# Side-chain changes in a minibinder against a Malvaceae S-protein homolog

The surface covered by the binder was a patch of strands and adjoining loops on an S-protein homolog from Malvaceae, with aromatic and charged side chains lying close together. The 65-residue minibinder faced it with helices 1 and 3.

Target sequence: MSSSKFNFKIHVFFLVASLARFEPSLGLYLGQRHVNIVNKLENHETLMIHCWQNSDDMGKRYLKYDEEFQSAFIDLFTFQHVNIECDMEFKDGDMTRRGHFLVYDSSHDVRTRECYKWCNWSVGTYGLYAYDEVDHKWDYEIPWPSNNRF

Starting binder: IDWQAFYEAPGLSEAEFEQARQAAIRQAEEHLRAEGDEAAINPDNPKFQRLIRRYLGEEIERAKQ

Modelled complex:
């Protein structure tokens, strides 16, 4: 009975997503977003990063110093919620540092208030730094979790 | 700001971190006063919290050198 309204929303979403790929400014107006994560570890170790967009496994990657992981996606918040979560690890001397980080969340916008279209993260030995597009500065946002809480 | 998570992060002693935290808060206050935005000097204000995180990152980097 209300399936035609649901089908209409699905058709509009796919049409809009298709058009955003041909017309980048349309994607900007309709919620196209980017997440970029760069390895800036001060010890120049390789960063393992493994991200999921919602349930979609984006693949395990190994980033050399200054290499980037990039993702582009559509965030039409009235139609779908987007999360990007990443496992990261690197060697810090004899220790392995590991963390699980929420780098994008459309429902409460860990990043959307501070980034418009480009949510830039920098990974250092102390944690994750978020880029402020207004002031062009990096803010220390998330520390690496403690390894010794047990 | 969840200070407990930052105190537990590797890299600094508790005393070194507390020094960096106080310096970052002072610098964030001075920043807002210089802009004329004294009303934003409020622990619950998102702009104040963001500036504290910025200066905290700078203080931690200085401590490494």
């Amino acid at each position: 009975m209300s399936s035609s309204k649901f089908n209409f929303k699905i058709h509009v979403f796919f049409l809009v997503a298709s058009l955003a790929r041909f017309e980048p400014s349309l994607g900007l107006y309709l919620g196209q977003r980017h997440v970029n994560i760069v390895n800036k570890l001060e010890n120049h170790e390789t960063l393992m990063i493994h991200c999921w967009q919602n349930s979609d496994d984006m693949g395990k990657r190994y980033l050399k110093y200054d290499e980037e992981f990039q993702s582009a996606f559509i965030d039409l918040f009235t139609f779908q919620h987007v999360n990007i979560e990443c496992d990261m690890e690197f060697k810090d001397g004899d220790m392995t540092r590991r963390g699980h980080f929420l780098v994008y969340d459309s429902s409460h916008d860990v990043r959307t208030r501070e980034c418009y279209k480009w949510c830039n993260w920098s990974v250092g030995t102390y944690g994750l730094y978020a880029y402020d597009e207004v002031d062009h500065k990096w803010d220390y946002e998330i520390p690496w979790p403690s390894n010794n809480r047990f | 700001i969840d200070w407990q998570a930052f105190y537990e992060a590797p890299g600094l002693s508790e005393a070194e971190f507390e020094q960096a935290r106080q310096a970052a808060i002072r610098q964030a206050e001075e920043h807002l006063r210089a802009e004329g935005d004294e009303a934003a000097i409020n622990p619950d204000n998102p702009k104040f919290q963001r500036l504290i995180r910025r200066y905290l990152g700078e203080e931690i980097e200085r401590a490494k050198q």

All structures and effects on binding were computed, and none was measured. Each mutant was made from the best design so far and compared with it.

## I1V

The binder's Ile1, in a loop, had no steady target contact. With I1V, the binder was predicted to bind worse, and the change was dropped. The mutant had no reliable pose, a loss the contacts did not explain.

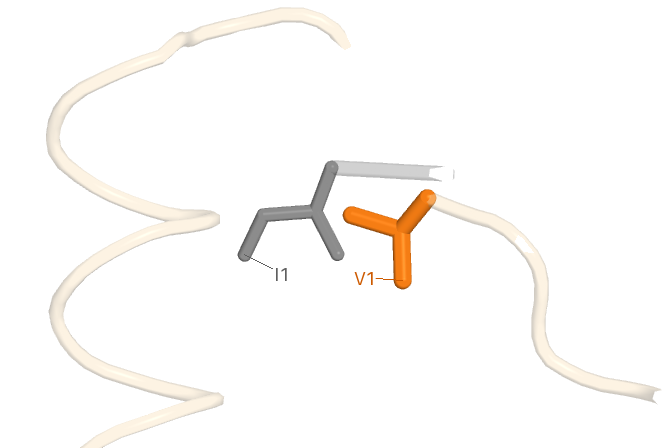
I1V, with no target residue near enough to draw; close-ups show old side chains in gray, new ones in orange and target residues in blue. These views use one predicted model apiece and draw its polar contacts as dashes; the discussion ignores those that don't recur across predictions.

## R50F

Arg50, on binder helix 3, lay against the target's Glu114 and Asp139, forming a salt bridge with Glu114. R50F made predicted binding worse and was not kept. No dependable pose emerged, perhaps because a neutral ring cannot pair with carboxylates.

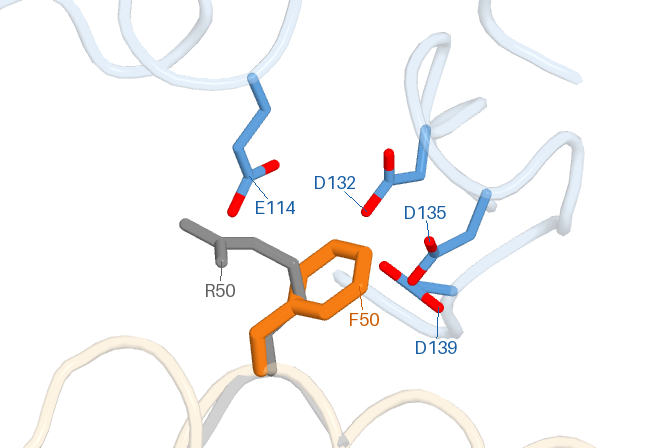
R50F laid onto the earlier pose, with target Glu114, Asp132, Asp135 and Asp139.

## E61R and A63V

On binder helix 3, Glu61 sat near the like-charged target Glu42, while Ala63 made no lasting contact. The predicted outcome of E61R with A63V was an improvement, and both were carried forward.

Arg61 grazed the target's Tyr129, and Val63 stayed off the interface. The binder's Pro10 now met target Trp144, its Leu12 met Tyr126, and its Arg53 formed a backbone-to-backbone hydrogen bond with Tyr140. Relief of charge repulsion was a plausible cause, but neither change was tested alone.

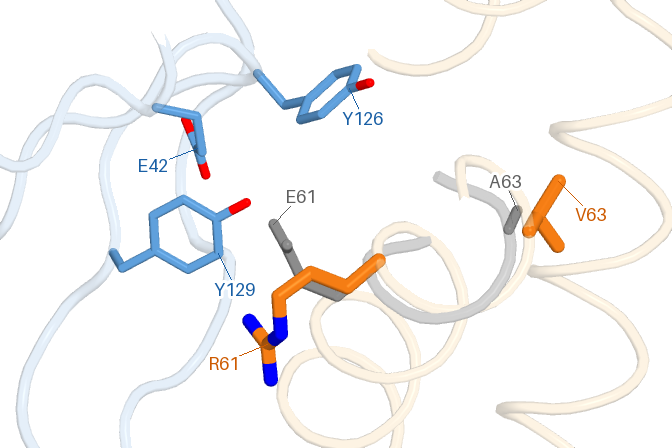
E61R and A63V, with target Glu42, Tyr126 and Tyr129.

## L12Y and R54D

The binder's loop residue Leu12 rested on target Tyr126. Arg54, on helix 3, formed salt bridges with the target's Asp132, Asp135 and Asp139 and touched Lys137. When L12Y and R54D were made, the binder was expected to bind far worse, and both were discarded. The model found no convincing pose. A carboxylate among three aspartates would probably be repelled, though Tyr12 may also have contributed.

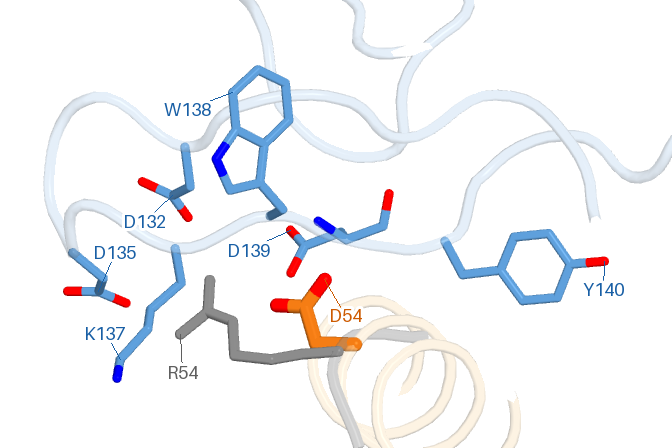
R54D laid onto the earlier pose, with target Asp132, Asp135, Lys137, Trp138, Asp139 and Tyr140.

## G57W

Gly57, on binder helix 3, only brushed the target's Tyr129 and Tyr140. G57W made modelled binding far worse and was rejected. The mutant could not be placed with confidence, suggesting that an indole did not fit where the helix passed so near the tyrosines.

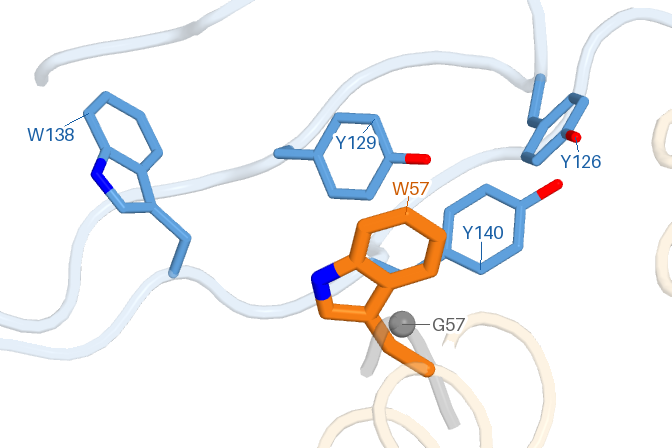
G57W, with target Tyr126, Tyr129, Trp138 and Tyr140.

## F6L

Phe6, on binder helix 1, packed against the target's Tyr140 and Pro143. The computed outcome of F6L was a loss, so phenylalanine stayed. No reliable pose was found. Leucine is also hydrophobic, but may have lacked the reach and flat face that suited these two rings.

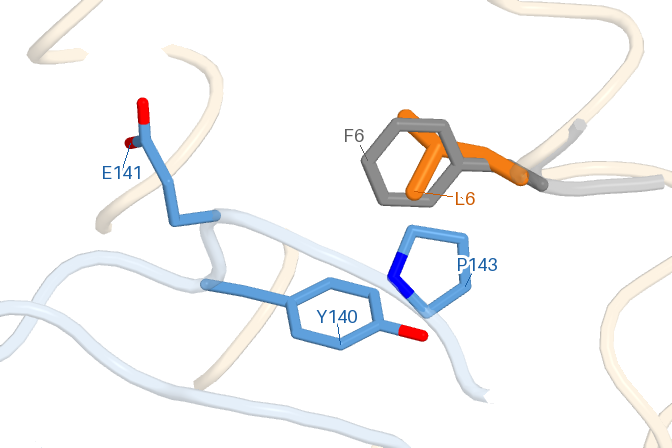
F6L, with target Tyr140, Glu141 and Pro143.

## A5P

Ala5, on binder helix 1, lightly touched target Pro143. With A5P, the binder was predicted to bind about equally well, and alanine was retained. Pro5 made the same faint contact. Proline is often tolerated near the start of a helix, which may explain the indifference.

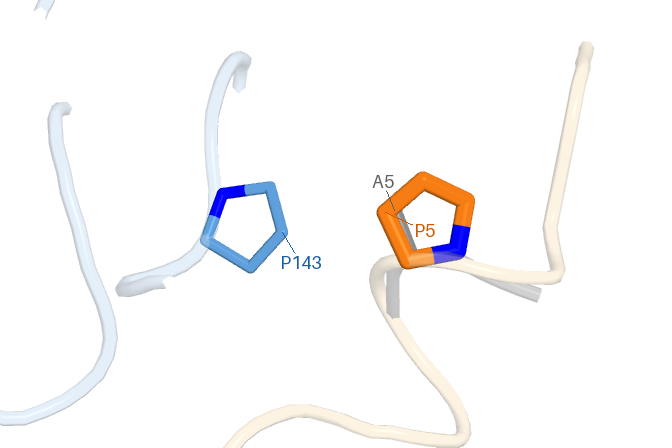
A5P, with target Pro143.

## R53Y

Arg53, on binder helix 3, lay against the target's Thr112, Tyr140 and Glu141 and shared a backbone hydrogen bond with Tyr140. R53Y made predicted binding far worse and was set aside. The pose became uncertain. A rigid, neutral ring probably could not replace a flexible cation beside Glu141.

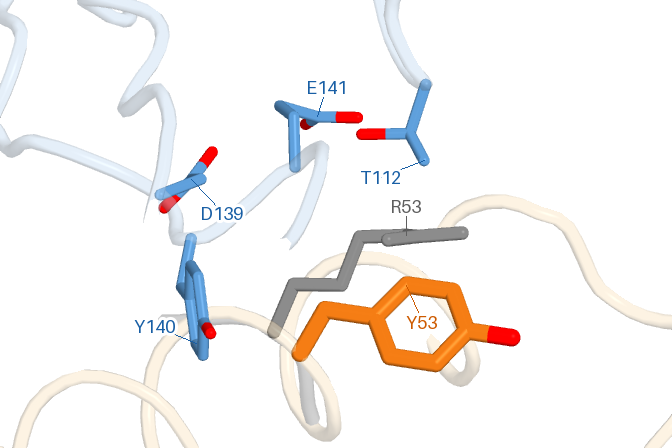
R53Y laid onto the earlier pose, with target Thr112, Asp139, Tyr140 and Glu141.

## R50K

In the best design so far, binder Arg50 formed a salt bridge with target Asp132 but also pressed against the like-charged Arg113. The predicted outcome of R50K was essentially no change, and arginine remained. Lys50 formed salt bridges with Asp132 and Asp139, suggesting that either long, positive side chain could serve.

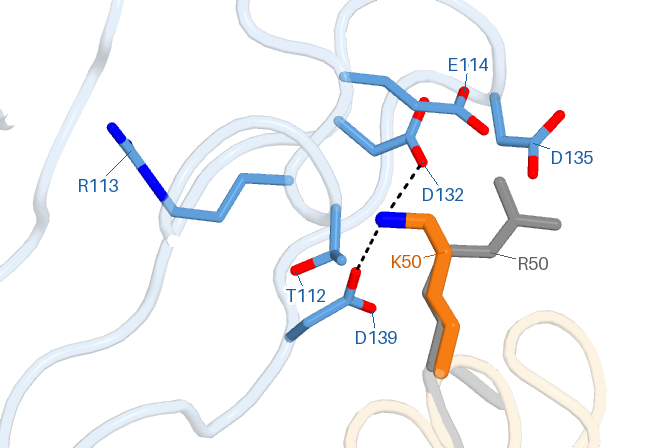
R50K, with target Thr112, Arg113, Glu114, Asp132, Asp135 and Asp139.

## R50H

The same binder arginine, paired with target Asp132 and close to Arg113, was next replaced by histidine. With R50H, the binder was expected to bind far worse, and the mutant was dropped. It had no trustworthy pose. Histidine is shorter and mostly neutral, so all three replacements here fitted a need for positive charge with reach.

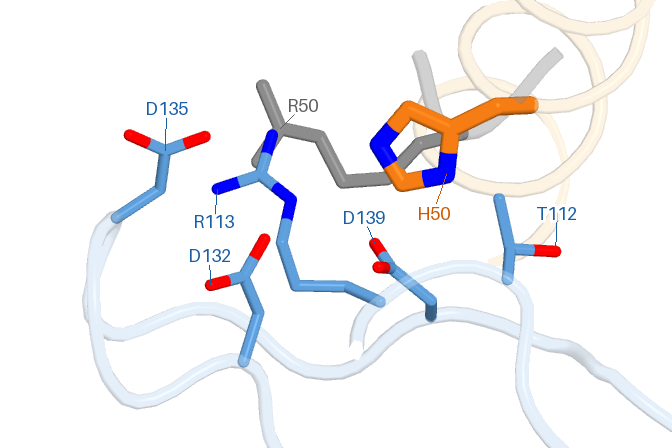
R50H, with target Thr112, Arg113, Asp132, Asp135 and Asp139.

## R54Q

Binder Arg54 still bridged the target's Asp132, Asp135 and Asp139. R54Q made computed binding far worse and was not adopted. No stable placement was predicted. Glutamine is polar but uncharged, so losing the arginine's charge was probably damaging even without the repulsion an aspartate would add.

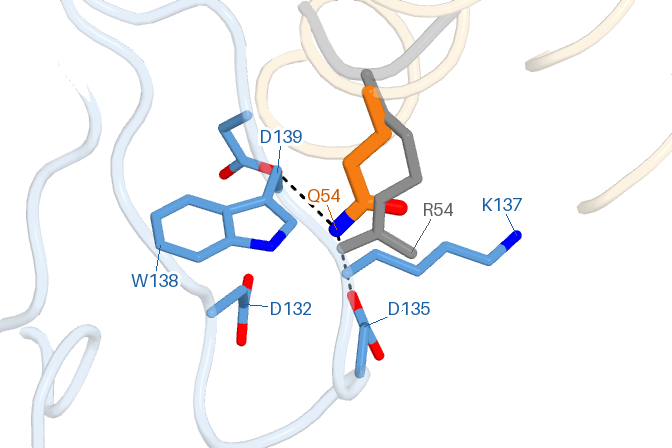
R54Q, with target Asp132, Asp135, Lys137, Trp138 and Asp139.

## F6Y

The ring of binder Phe6 still rested on the target's Tyr140 and Pro143. The predicted outcome of F6Y was a large improvement, and this mutant became the best design so far.

Tyr6 kept both contacts and added hydrogen bonds to the backbone of target Tyr140 and Glu141. Its hydroxyl probably anchored a ring that already fitted. Nearby, the backbone of binder Ala9 gained a hydrogen bond to target Arg97. The binder's Pro10 moved from target Arg97 and Trp144 to Tyr126, which binder Leu12 left.

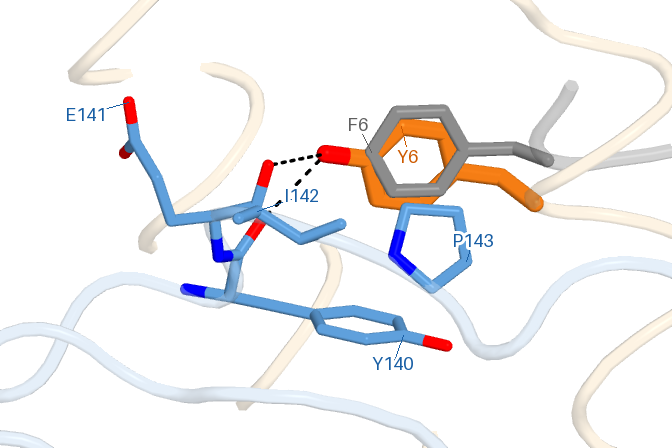
F6Y, with target Tyr140, Glu141, Ile142 and Pro143.

## A5S and E58L

Binder Ala5 just reached target Pro143, and Glu58, on helix 3, had no persistent target contact. When A5S and E58L were made, the binder was predicted to bind far worse, and neither was kept. No credible pose remained. The contacts offered no explanation, and the two effects could not be separated.

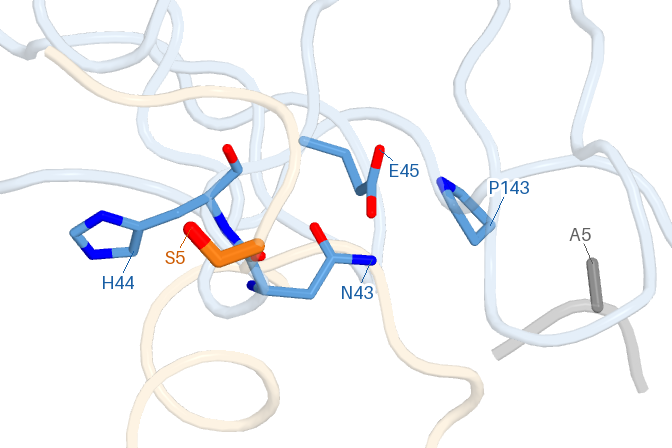
A5S laid onto the earlier pose, with target Asn43, His44, Glu45 and Pro143.

## A40S

Ala40, in a binder loop, had no regular contact with the target. A40S made modelled binding worse and was discarded. Ser40 also stayed clear, but binder Glu35 came near the like-charged target Asp135, so an indirect repulsion may have been responsible.

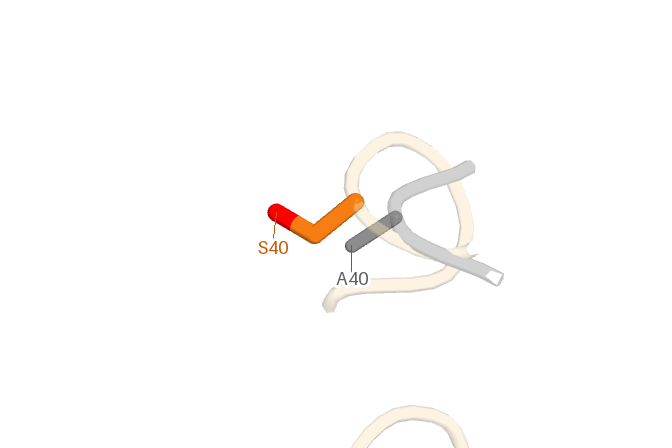
A40S, with no target residue close enough to draw.

## P10S

Pro10, on binder helix 1, lay against target Tyr126. The computed outcome of P10S was an improvement, and it was carried forward. Ser10 only skimmed Tyr126, while binder Arg61 settled onto target Tyr129. Removing proline's constraint may have let the helices seat better.

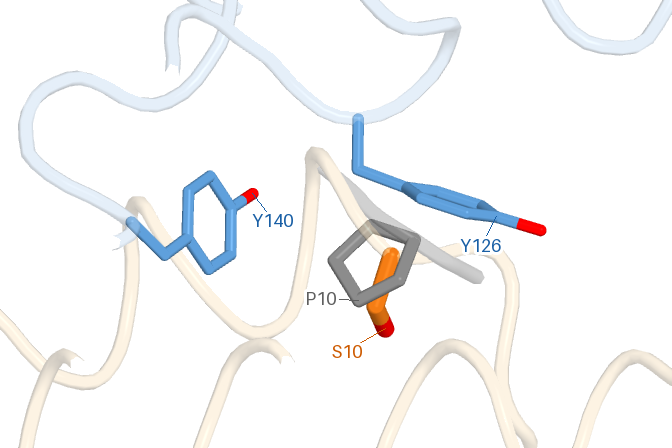
P10S, with target Tyr126 and Tyr140.

## Y6L

Binder Tyr6 packed against the target's Tyr140 and Pro143 and hydrogen-bonded to the backbone of Tyr140 and Glu141. With Y6L, the binder was expected to bind far worse, so tyrosine stayed.

Leu6 kept the packing but lost the hydrogen bonds, and binder Arg61 left target Tyr129. Binder Arg53 gained packing and a hydrogen bond with target Tyr140, evidently too little to compensate. Together, the mutants at position 6 suggested that both ring and hydroxyl mattered.

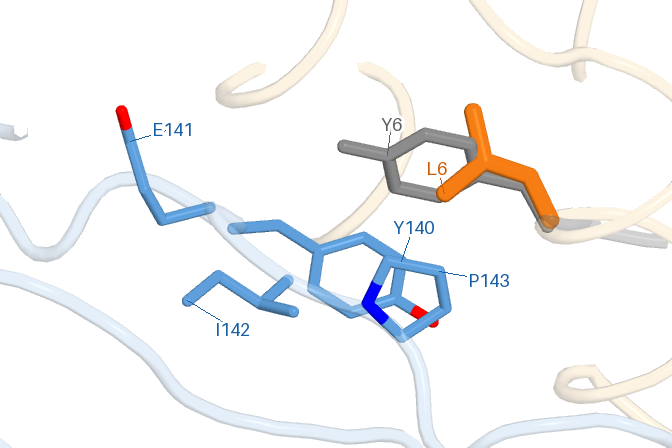
Y6L, with target Tyr140, Glu141, Ile142 and Pro143.

## I60E

Ile60, on binder helix 3, sat against the target's Tyr126 and Tyr140. I60E made predicted binding worse and was not retained. Glu60 touched only Tyr126, binder Leu56 took up contact with Tyr140, and binder Arg61 lost Tyr129. A carboxylate probably suited this aromatic surface less than a branched hydrocarbon did.

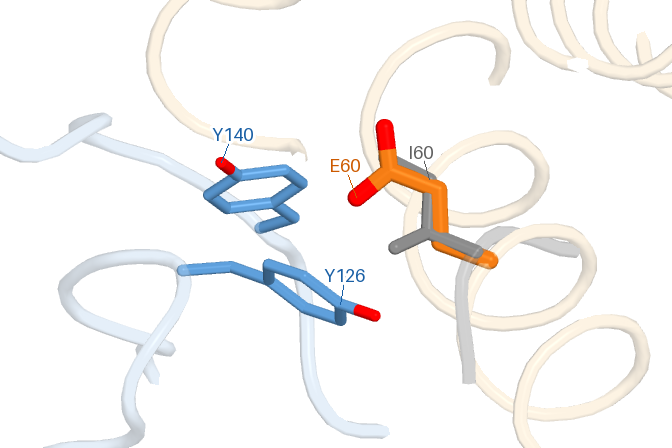
I60E, with target Tyr126 and Tyr140.

## What the predictions favored for this target

The best design overall carried F6Y, P10S, E61R and A63V. It had a confidently modelled interface and was predicted to bind far better than the starting binder.

Final binder: IDWQAYYEASGLSEAEFEQARQAAIRQAEEHLRAEGDEAAINPDNPKFQRLIRRYLGEEIRRVKQ

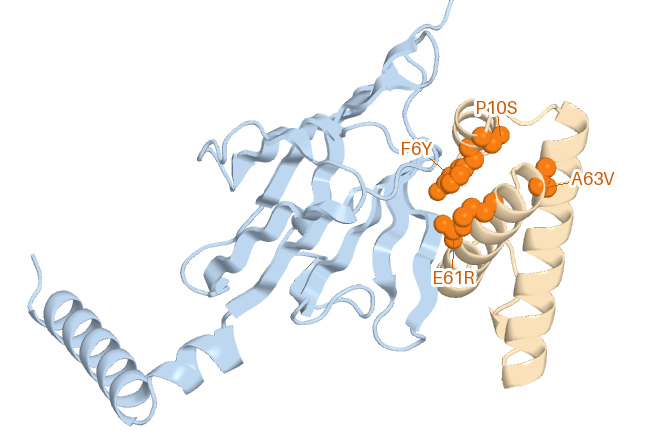
The final complex, with the target in pale blue, the binder in pale orange and side chains that differ from the start as orange spheres.

On the target's aromatic surface, the predictions favored tyrosine at binder position 6, packing against Tyr140 and Pro143 while hydrogen-bonding to the strand backbone. They also preferred hydrophobic Ile60 against Tyr126 and Tyr140, glycine over tryptophan at 57, and serine over proline at 10. Arg61, resting on target Tyr129, belonged to a favorable pair of changes. Binder Glu8, Ala9 and Lys64 also made contacts but were never varied.

Facing the target's acidic residues, the predictions favored long, positive side chains: Arg54 for Asp132, Asp135 and Asp139, Arg53 for Glu141, and arginine or lysine at 50, near Asp139. They argued against neutral or acidic replacements at those positions, leucine at 6, bulk at 57 and negative charge at 60.